Biochemist: The target is a ferritin-like diiron domain-containing protein: MDLNDSNTLQNLKDAFAGESQANRRYLYFAAKADVEGENDVAAVFRSTAEGETGHAHGHLEYMEAIGDPATGLPIGRTSDNLKAAVAGETHEYTDMYPGMAATARDEGFDEIADWFETLAKAERSHANRFQKALDAME

The starting antibody Fv, numbered sequentially along each chain, is: VH: QVQLVQSGAEVKKPGASVKVSCKAFGYTFTNYKMHWVRQAPGQGLEWVGWINPNSGDTNYAQKFQGRVTMTRDTSISTAYMELSRLRSDDTAVYYCARANSILNDLDIWGQGTMVTVSS VL: DIQMTQSPSSVSASVGDRVTIACRASESILFFLNWYQQRPGKAPQLLIYAASYLQSGVPSRFSGSGSGTDFTLTINSLQPEDFATYYCQQFSNGVATFGGGTKLEIK

In silico complex, binder last:
Amino acid sequence: MDLNDSNTLQNLKDAFAGESQANRRYLYFAAKADVEGENDVAAVFRSTAEGETGHAHGHLEYMEAIGDPATGLPIGRTSDNLKAAVAGETHEYTDMYPGMAATARDEGFDEIADWFETLAKAERSHANRFQKALDAME
Amino acid sequence: QVQLVQSGAEVKKPGASVKVSCKAFGYTFTNYKMHWVRQAPGQGLEWVGWINPNSGDTNYAQKFQGRVTMTRDTSISTAYMELSRLRSDDTAVYYCARANSILNDLDIWGQGTMVTVSS
Amino acid sequence: DIQMTQSPSSVSASVGDRVTIACRASESILFFLNWYQQRPGKAPQLLIYAASYLQSGVPSRFSGSGSGTDFTLTINSLQPEDFATYYCQQFSNGVATFGGGTKLEIK
Repeated sequence: MDLNDSNTLQNLKDAFAGESQANRRYLYFAAKADVEGENDVAAVFRSTAEGETGHAHGHLEYMEAIGDPATGLPIGRTSDNLKAAVAGETHEYTDMYPGMAATARDEGFDEIADWFETLAKAERSHANRFQKALDAME
Repeated sequence: QVQLVQSGAEVKKPGASVKVSCKAFGYTFTNYKMHWVRQAPGQGLEWVGWINPNSGDTNYAQKFQGRVTMTRDTSISTAYMELSRLRSDDTAVYYCARANSILNDLDIWGQGTMVTVSS
Repeated sequence: DIQMTQSPSSVSASVGDRVTIACRASESILFFLNWYQQRPGKAPQLLIYAASYLQSGVPSRFSGSGSGTDFTLTINSLQPEDFATYYCQQFSNGVATFGGGTKLEIK
């Protein structure tokens, strides 16, 4: 069975997303623990987050031959990775965040809508930086 | 395996409406946009619009705004395009095509549905 | 709206020739350009996505290049089955636009 045709590929994508999310959640919890004076607990969160990075990269290594789990583009070589990054950031600033902001505003969450709009601007800056790096390699 | 199967040919009079169906097989229907593209006899490809089957969101080419409606039924993995107030210049083959949400490359196409509008 | 201009509108070539087809966007589309082949009486098929990536199952004699506004599709060592019409397509701001097409005829 080809990995492309498997439930195992979807499980790798889901696990990669879960490990990546856990990493950021645990770093956020660690900062809160430090503010509360629970420094030993903060250290546990940070140490565990470091392990989640390794797990996430392991999952991504299995998917590299298939393509970027976020964009479907080929990855592995730096030029391919830069194209995948440009495509992903461009989608975020042109489609994802503007759509999320419109929904939030329609639902009456104007502050969250403003937050999404602000992030869209940041993602445009990211896309431009990655594109500049890609151009310099050519 | 991965394929799109469209409904059969239609013959309509001017002023009528047509609804073309596109059933998806072999992939998760809601993970990809569905585009509709038409081709008049001897002519090039003309984009009609897309639907996101997960959200139901649509976007239509300005030329078709107000005359086209794209819908879907996720329970049977089927997309629909309805074109109203038909004119003779709507005579074309209508294709559905699956798209990656990021690139909008149309990697799987239906077989096409001929719609003929004649008096 | 972004206009896509393809050239030439038709080309006649022999088996084994190298053929180049151009596509130009009215404003920069970075590398967000896709190429399609349509054989007579058939649905189009994706050849190349994101300007230069070959779709699975497409022979290596096909290649794409370009970024910004100017793009090319190249067919090396033309084969009889390459008789078809070729289209470029961009997508930006929720809207797709196709080029006018290039009909390739085999002598």

Structural biologist: Every structure and every effect on binding here is a computed prediction, not a measurement.

Biochemist: The first substitution is H:S101V in CDR-H3, where H:Ser101 only grazes target His91. What is the consequence for binding?

Structural biologist: Predicted binding is about the same. Valine also just brushes His91, apparently adding little. The starting design remains the baseline.

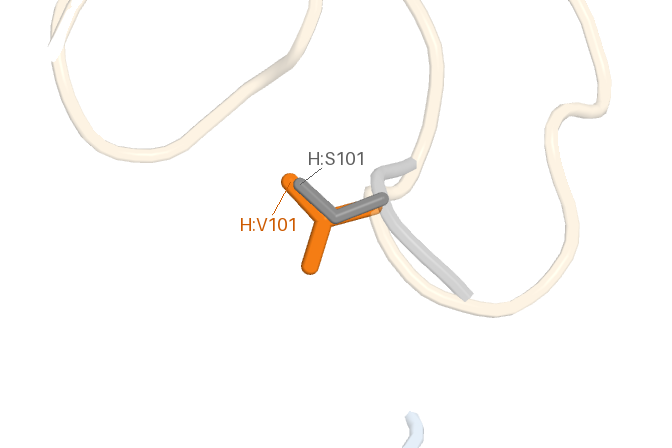
H:S101V is shown with the old side chain gray and the new one orange; target residues, otherwise blue, are too distant to appear. Here and below, any dashes link polar atoms that lie close in one sampled model; some don't hold up in repeat predictions, and the text doesn't count them.

Biochemist: In CDR-L1, L:Phe31 rests against target Lys83 and Val86. Is binding preserved with L:F31L?

Structural biologist: No, it is predicted to fall sharply, and no reliable docked arrangement emerges. Leucine may lack the broad surface that the aromatic ring lays against this helix.

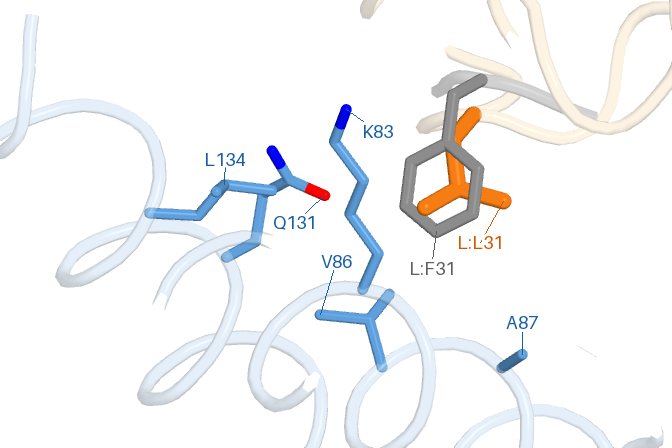
L:F31L is shown with target Lys83, Val86, Ala87, Gln131 and Leu134.

Biochemist: H:Ile102 contacts target Thr71, Ala87 and His91. Would H:I102Y together with H:S101V be a step backward?

Structural biologist: No, a predicted step forward, and both enter the baseline. H:Tyr102 keeps those contacts, adds target Ala70 and Gly88, and hydrogen-bonds to the Ala70 backbone. H:Val101 now settles against His91. Elsewhere, L:Leu30 reaches target Gln131, while L:Tyr49 loses target Leu73. Since valine alone changed little, the gain probably comes from tyrosine bridging the target's loop and helix, perhaps with valine's help.

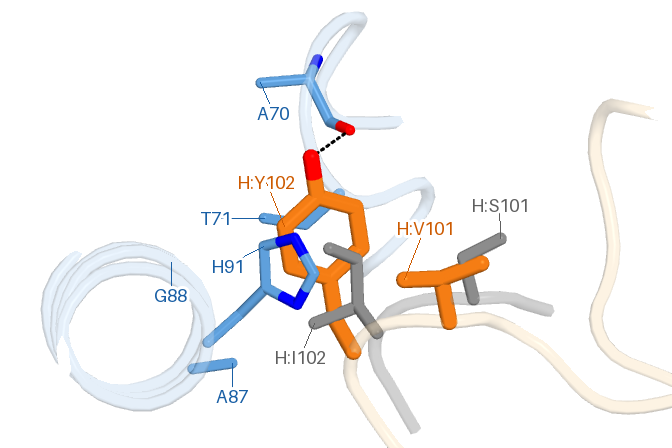
H:I102Y and H:S101V are shown with target Ala70, Thr71, Ala87, Gly88 and His91.

Biochemist: Are H:V101G and H:Y102I, which replace those two residues at the loop and helix, likely to reinforce the interaction?

Structural biologist: No, they are expected to undermine it severely. The variant has no dependable placement on the target. Losing tyrosine's reach and loosening CDR-H3 with glycine could both contribute.

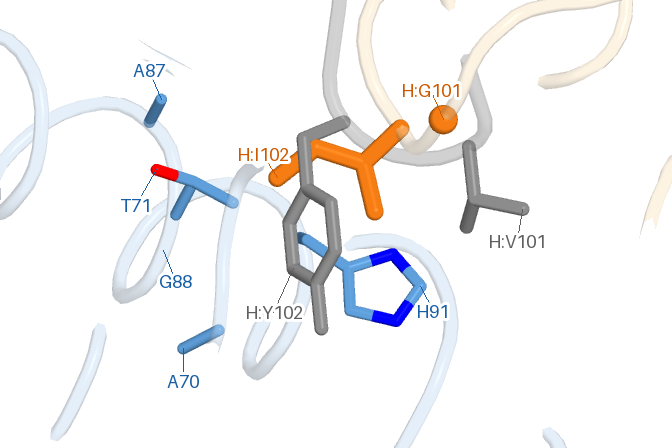
H:V101G and H:Y102I appear beside target Ala70, Thr71, Ala87, Gly88 and His91.

Biochemist: H:Y102K alone replaces the ring lying between target Ala70 and His91. Does it give better affinity than the baseline?

Structural biologist: No, far poorer predicted affinity, with no trustworthy binding geometry. Lysine is long, but its flexible, charged side chain is probably a poor stand-in for a flat ring.

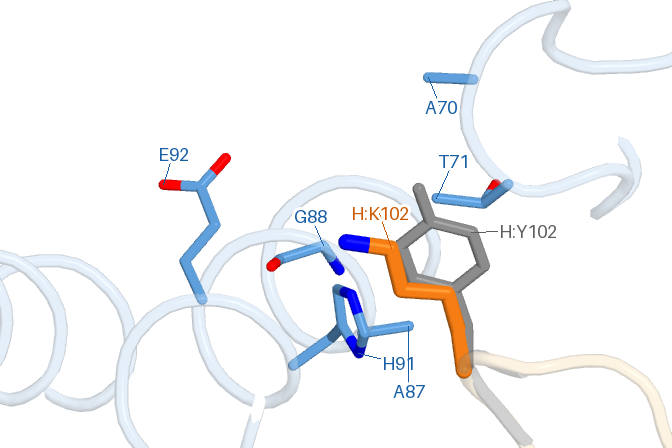
H:Y102K is overlaid on the baseline's pose, with target Ala70, Thr71, Ala87, Gly88, His91 and Glu92.

Biochemist: In CDR-L1, L:Leu30 leans on target Gln131. Is L:L30Q an upgrade or a downgrade?

Structural biologist: A predicted upgrade, and it joins the baseline. L:Gln30 stays against Gln131 and adds a hydrogen bond to it. An amide likely suits this polar partner better than a hydrocarbon does.

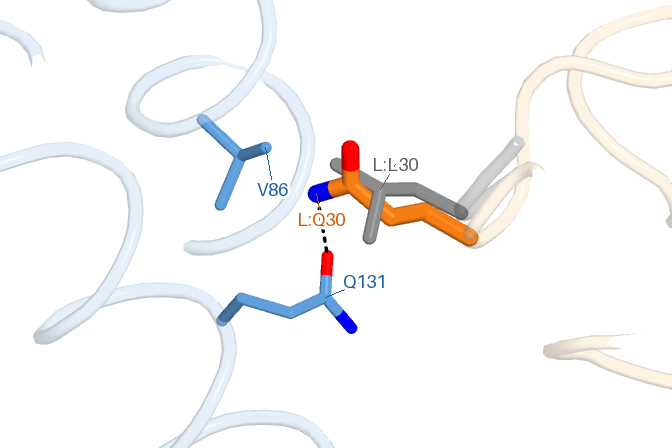
L:L30Q is shown with target Val86 and Gln131.

Biochemist: H:Leu103 touches target Leu73, while L:Gly94 in CDR-L3 has no lasting target contact. How would you summarise the effect of H:L103M with L:G94L?

Structural biologist: Enhanced binding is predicted, so both are carried forward. H:Met103 keeps the Leu73 contact, and L:Leu94 reaches target Asp95. L:Tyr49 also regains Leu73, and the L:Ala50 backbone hydrogen-bonds to target Lys83. A broader, snugger interface may explain the gain, but neither substitution can be credited separately.

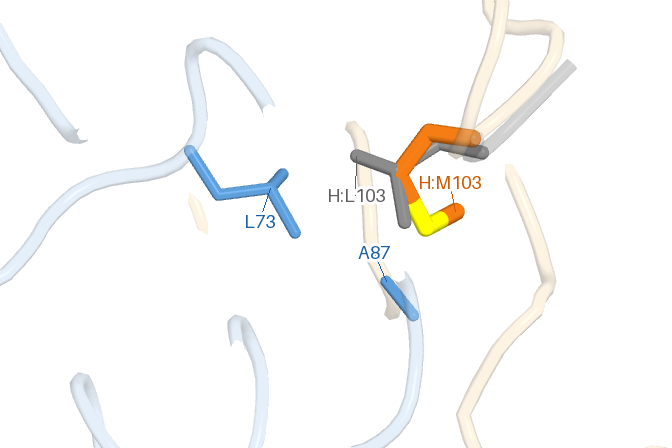
H:L103M is shown with target Leu73 and Ala87.

Biochemist: H:Val101 lies against target His91, and H:Tyr102 spans the loop and helix. Does binding hold up with H:V101N and H:Y102S?

Structural biologist: No, modelled binding is greatly reduced, and the variant finds no convincing fit. Serine probably cannot fill the ring's space or carry its hydroxyl as far, though asparagine may share the blame.

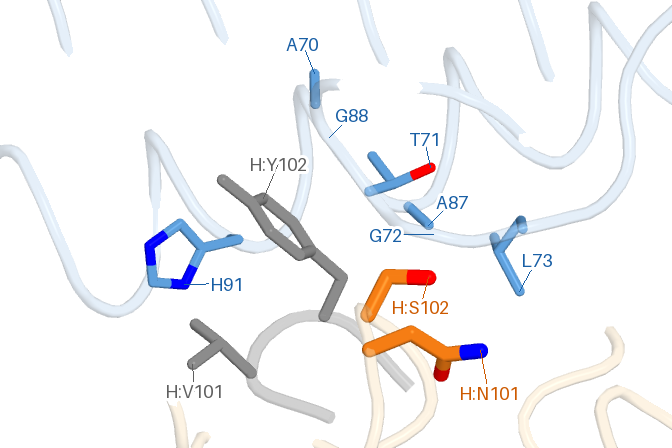
H:V101N and H:Y102S are overlaid on the baseline's pose, near target residues including Ala70, Thr71, Ala87 and His91.

Biochemist: H:Y102I and L:Q30L restore two starting residues, replacing the hydrogen-bond partners of target Ala70 and Gln131. Would that set the binder back?

Structural biologist: Yes, predicted binding worsens greatly. H:Ile102 touches target Thr71, Ala87 and His91, and L:Leu30 touches Gln131, but both hydrogen bonds disappear. Although L:Tyr53 gains target Leu73, H:Val101 loses His91, L:Phe32 loses target Val86, and L:Ala50 loses its bond to target Lys83. The cost seems to spread beyond the substituted positions.

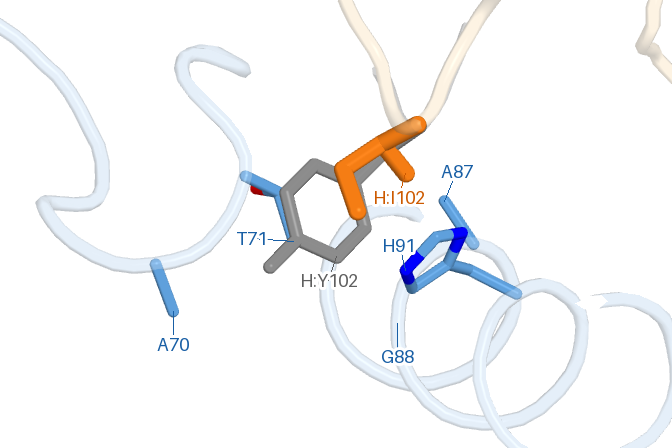
H:Y102I is shown with target Ala70, Thr71, Ala87, Gly88 and His91.

Biochemist: Suppose those same partners of Ala70 and Gln131 are replaced through H:Y102V and L:Q30L. Is the interaction likely to be reinforced?

Structural biologist: No, it is predicted to weaken, though less than with isoleucine. H:Val102 touches the same target residues as isoleucine, L:Leu30 meets Gln131, and both hydrogen bonds are again missing, which likely accounts for the decline. The H:Val101 backbone gains a bond to target His91, but the contacts don't clearly explain why valine fares better.

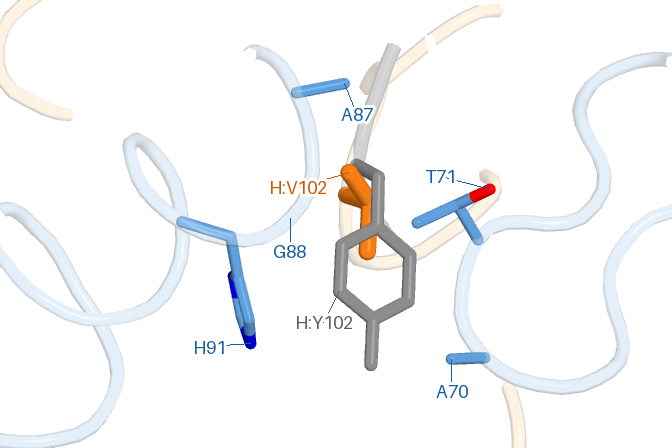
H:Y102V appears beside target Ala70, Thr71, Ala87, Gly88 and His91.

Biochemist: The framework residue L:Tyr49 sits against target Leu73 and Pro74. Does L:Y49W, combined with H:Y102T at the position bridging loop and helix, improve on the baseline's affinity?

Structural biologist: No, computed affinity is far poorer. L:Trp49 keeps both contacts, but H:Thr102 reaches only target Thr71 and Ala87. L:Phe32 also loses target Val86, and L:Ala50 its hydrogen bond. I suspect the shorter side chain at H:102, though this pair cannot separate the effects.

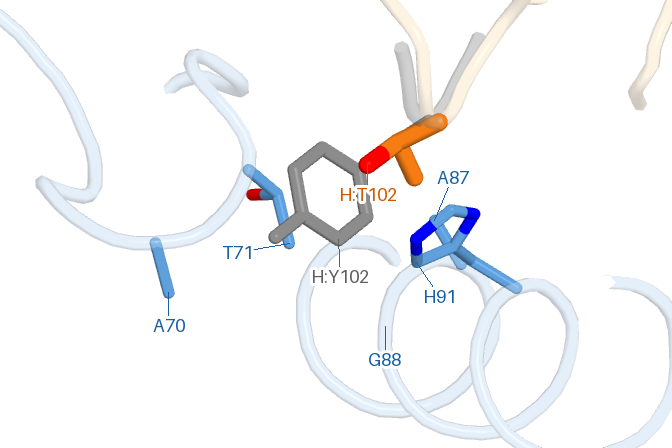
H:Y102T is shown with target Ala70, Thr71, Ala87, Gly88 and His91.

Biochemist: And H:Y102T alone, replacing the tyrosine bonded to target Ala70: upgrade or downgrade?

Structural biologist: A large predicted downgrade. Threonine touches target Thr71, Ala87 and His91 and hydrogen-bonds to the Thr71 backbone, but H:Asn100 loses its own bond there. L:Ala50 and L:Ser52 both lose their bonds to target Lys83. The H:Val101 backbone bond to His91 appears again, without rescuing the variant. A hydroxyl apparently cannot replace the whole tyrosine. Since threonine alone is so costly, the effect of L:Trp49 remains unknown.

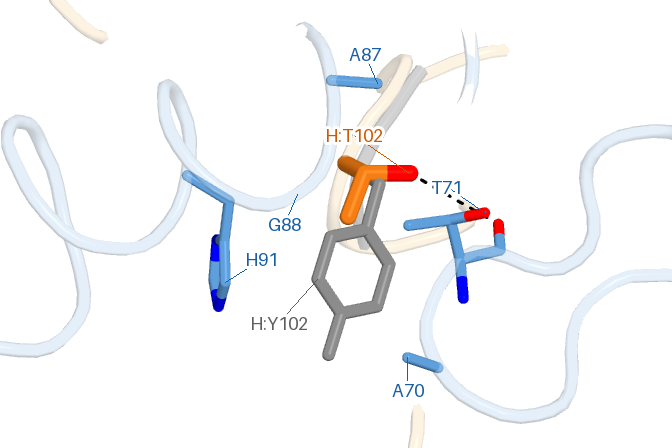
H:Y102T appears among target Ala70, Thr71, Ala87, Gly88 and His91.

Biochemist: L:Y49H changes the ring resting on target Leu73 and Pro74. What does that mean for binding?

Structural biologist: Reduced binding is predicted. Histidine only skims those two residues, and L:Ala50 loses its bond to target Lys83, although L:Tyr53 picks up Leu73. The smaller, more polar ring probably covers this hydrophobic patch less well.

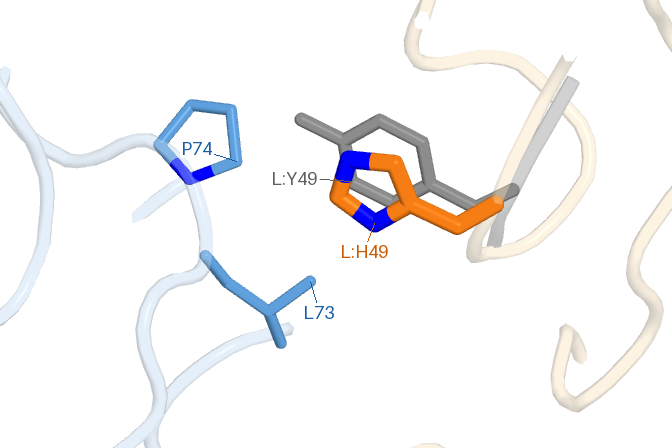
L:Y49H is shown with target Leu73 and Pro74.

Biochemist: H:Asp105 makes no persistent target contact, whereas H:Tyr102 touches both loop and helix. Is binding preserved with H:Y102V and H:D105L?

Structural biologist: No, it is expected to drop. H:Val102 keeps target Thr71, Ala87 and His91 but misses Ala70 and Gly88, and H:Leu105 finds no stable partner on the target. L:Ala50 and L:Ser52 lose their bonds to target Lys83, and L:Tyr53 its packing against target Asp80. The missing tyrosine is a plausible cause, while the contribution of H:D105L is unresolved.

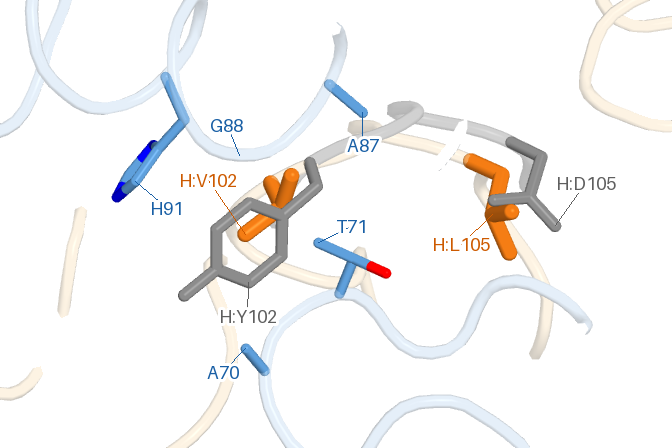
H:Y102V and H:D105L are shown with target Ala70, Thr71, Ala87, Gly88 and His91.

Biochemist: Which design comes out best overall?

Structural biologist: The one carrying H:S101V, H:I102Y, H:L103M, L:L30Q and L:G94L. It has a confidently modelled interface and is predicted to bind far better than the starting design.

Its sequence is: VH: QVQLVQSGAEVKKPGASVKVSCKAFGYTFTNYKMHWVRQAPGQGLEWVGWINPNSGDTNYAQKFQGRVTMTRDTSISTAYMELSRLRSDDTAVYYCARANVYMNDLDIWGQGTMVTVSS VL: DIQMTQSPSSVSASVGDRVTIACRASESIQFFLNWYQQRPGKAPQLLIYAASYLQSGVPSRFSGSGSGTDFTLTINSLQPEDFATYYCQQFSNLVATFGGGTKLEIK

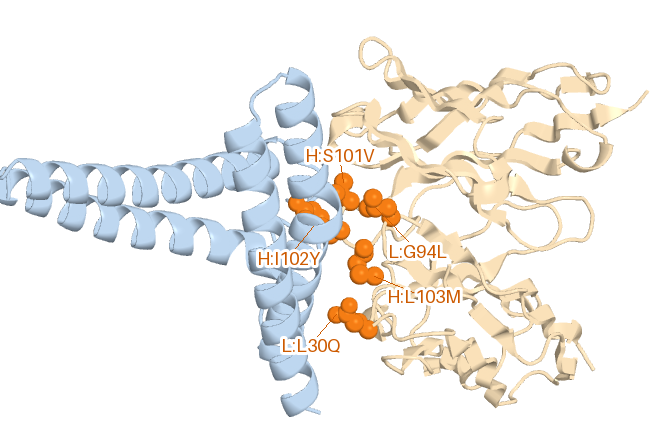
The final complex has the target in pale blue and the binder in pale orange, with side chains that differ from the start as orange spheres.

Biochemist: So what does this target want from a binder?

Structural biologist: Above all, the predictions favor tyrosine at H:102, with its ring spanning the target's Ala70–Thr71 loop and the helix bearing Ala87, Gly88 and His91, and its hydroxyl bonding to the Ala70 backbone. Beside it, H:Asn100 bonds to the Thr71 backbone and H:Val101 rests on His91.

They also favor aromatic coverage from the light chain: L:Phe31 over target Lys83, Val86 and Leu134, and L:Tyr49 over target Leu73 and Pro74. Opposite target Gln131, they prefer a hydrogen-bonding glutamine at L:30 to leucine. H:Met103 on Leu73 and L:Leu94 on target Asp95 are favored as a pair.

Other modelled contacts come from positions these variants leave unchanged. H:Lys33 forms a salt bridge with target Asp95, L:Phe32 covers target Val86, Ala87 and Thr90, L:Ala50 and L:Ser52 hydrogen-bond to target Lys83, and L:Tyr53 bonds to target Asp80.

The predictions argue against leucine at L:31, histidine at L:49, and trading H:Tyr102 for a small, beta-branched or positively charged side chain.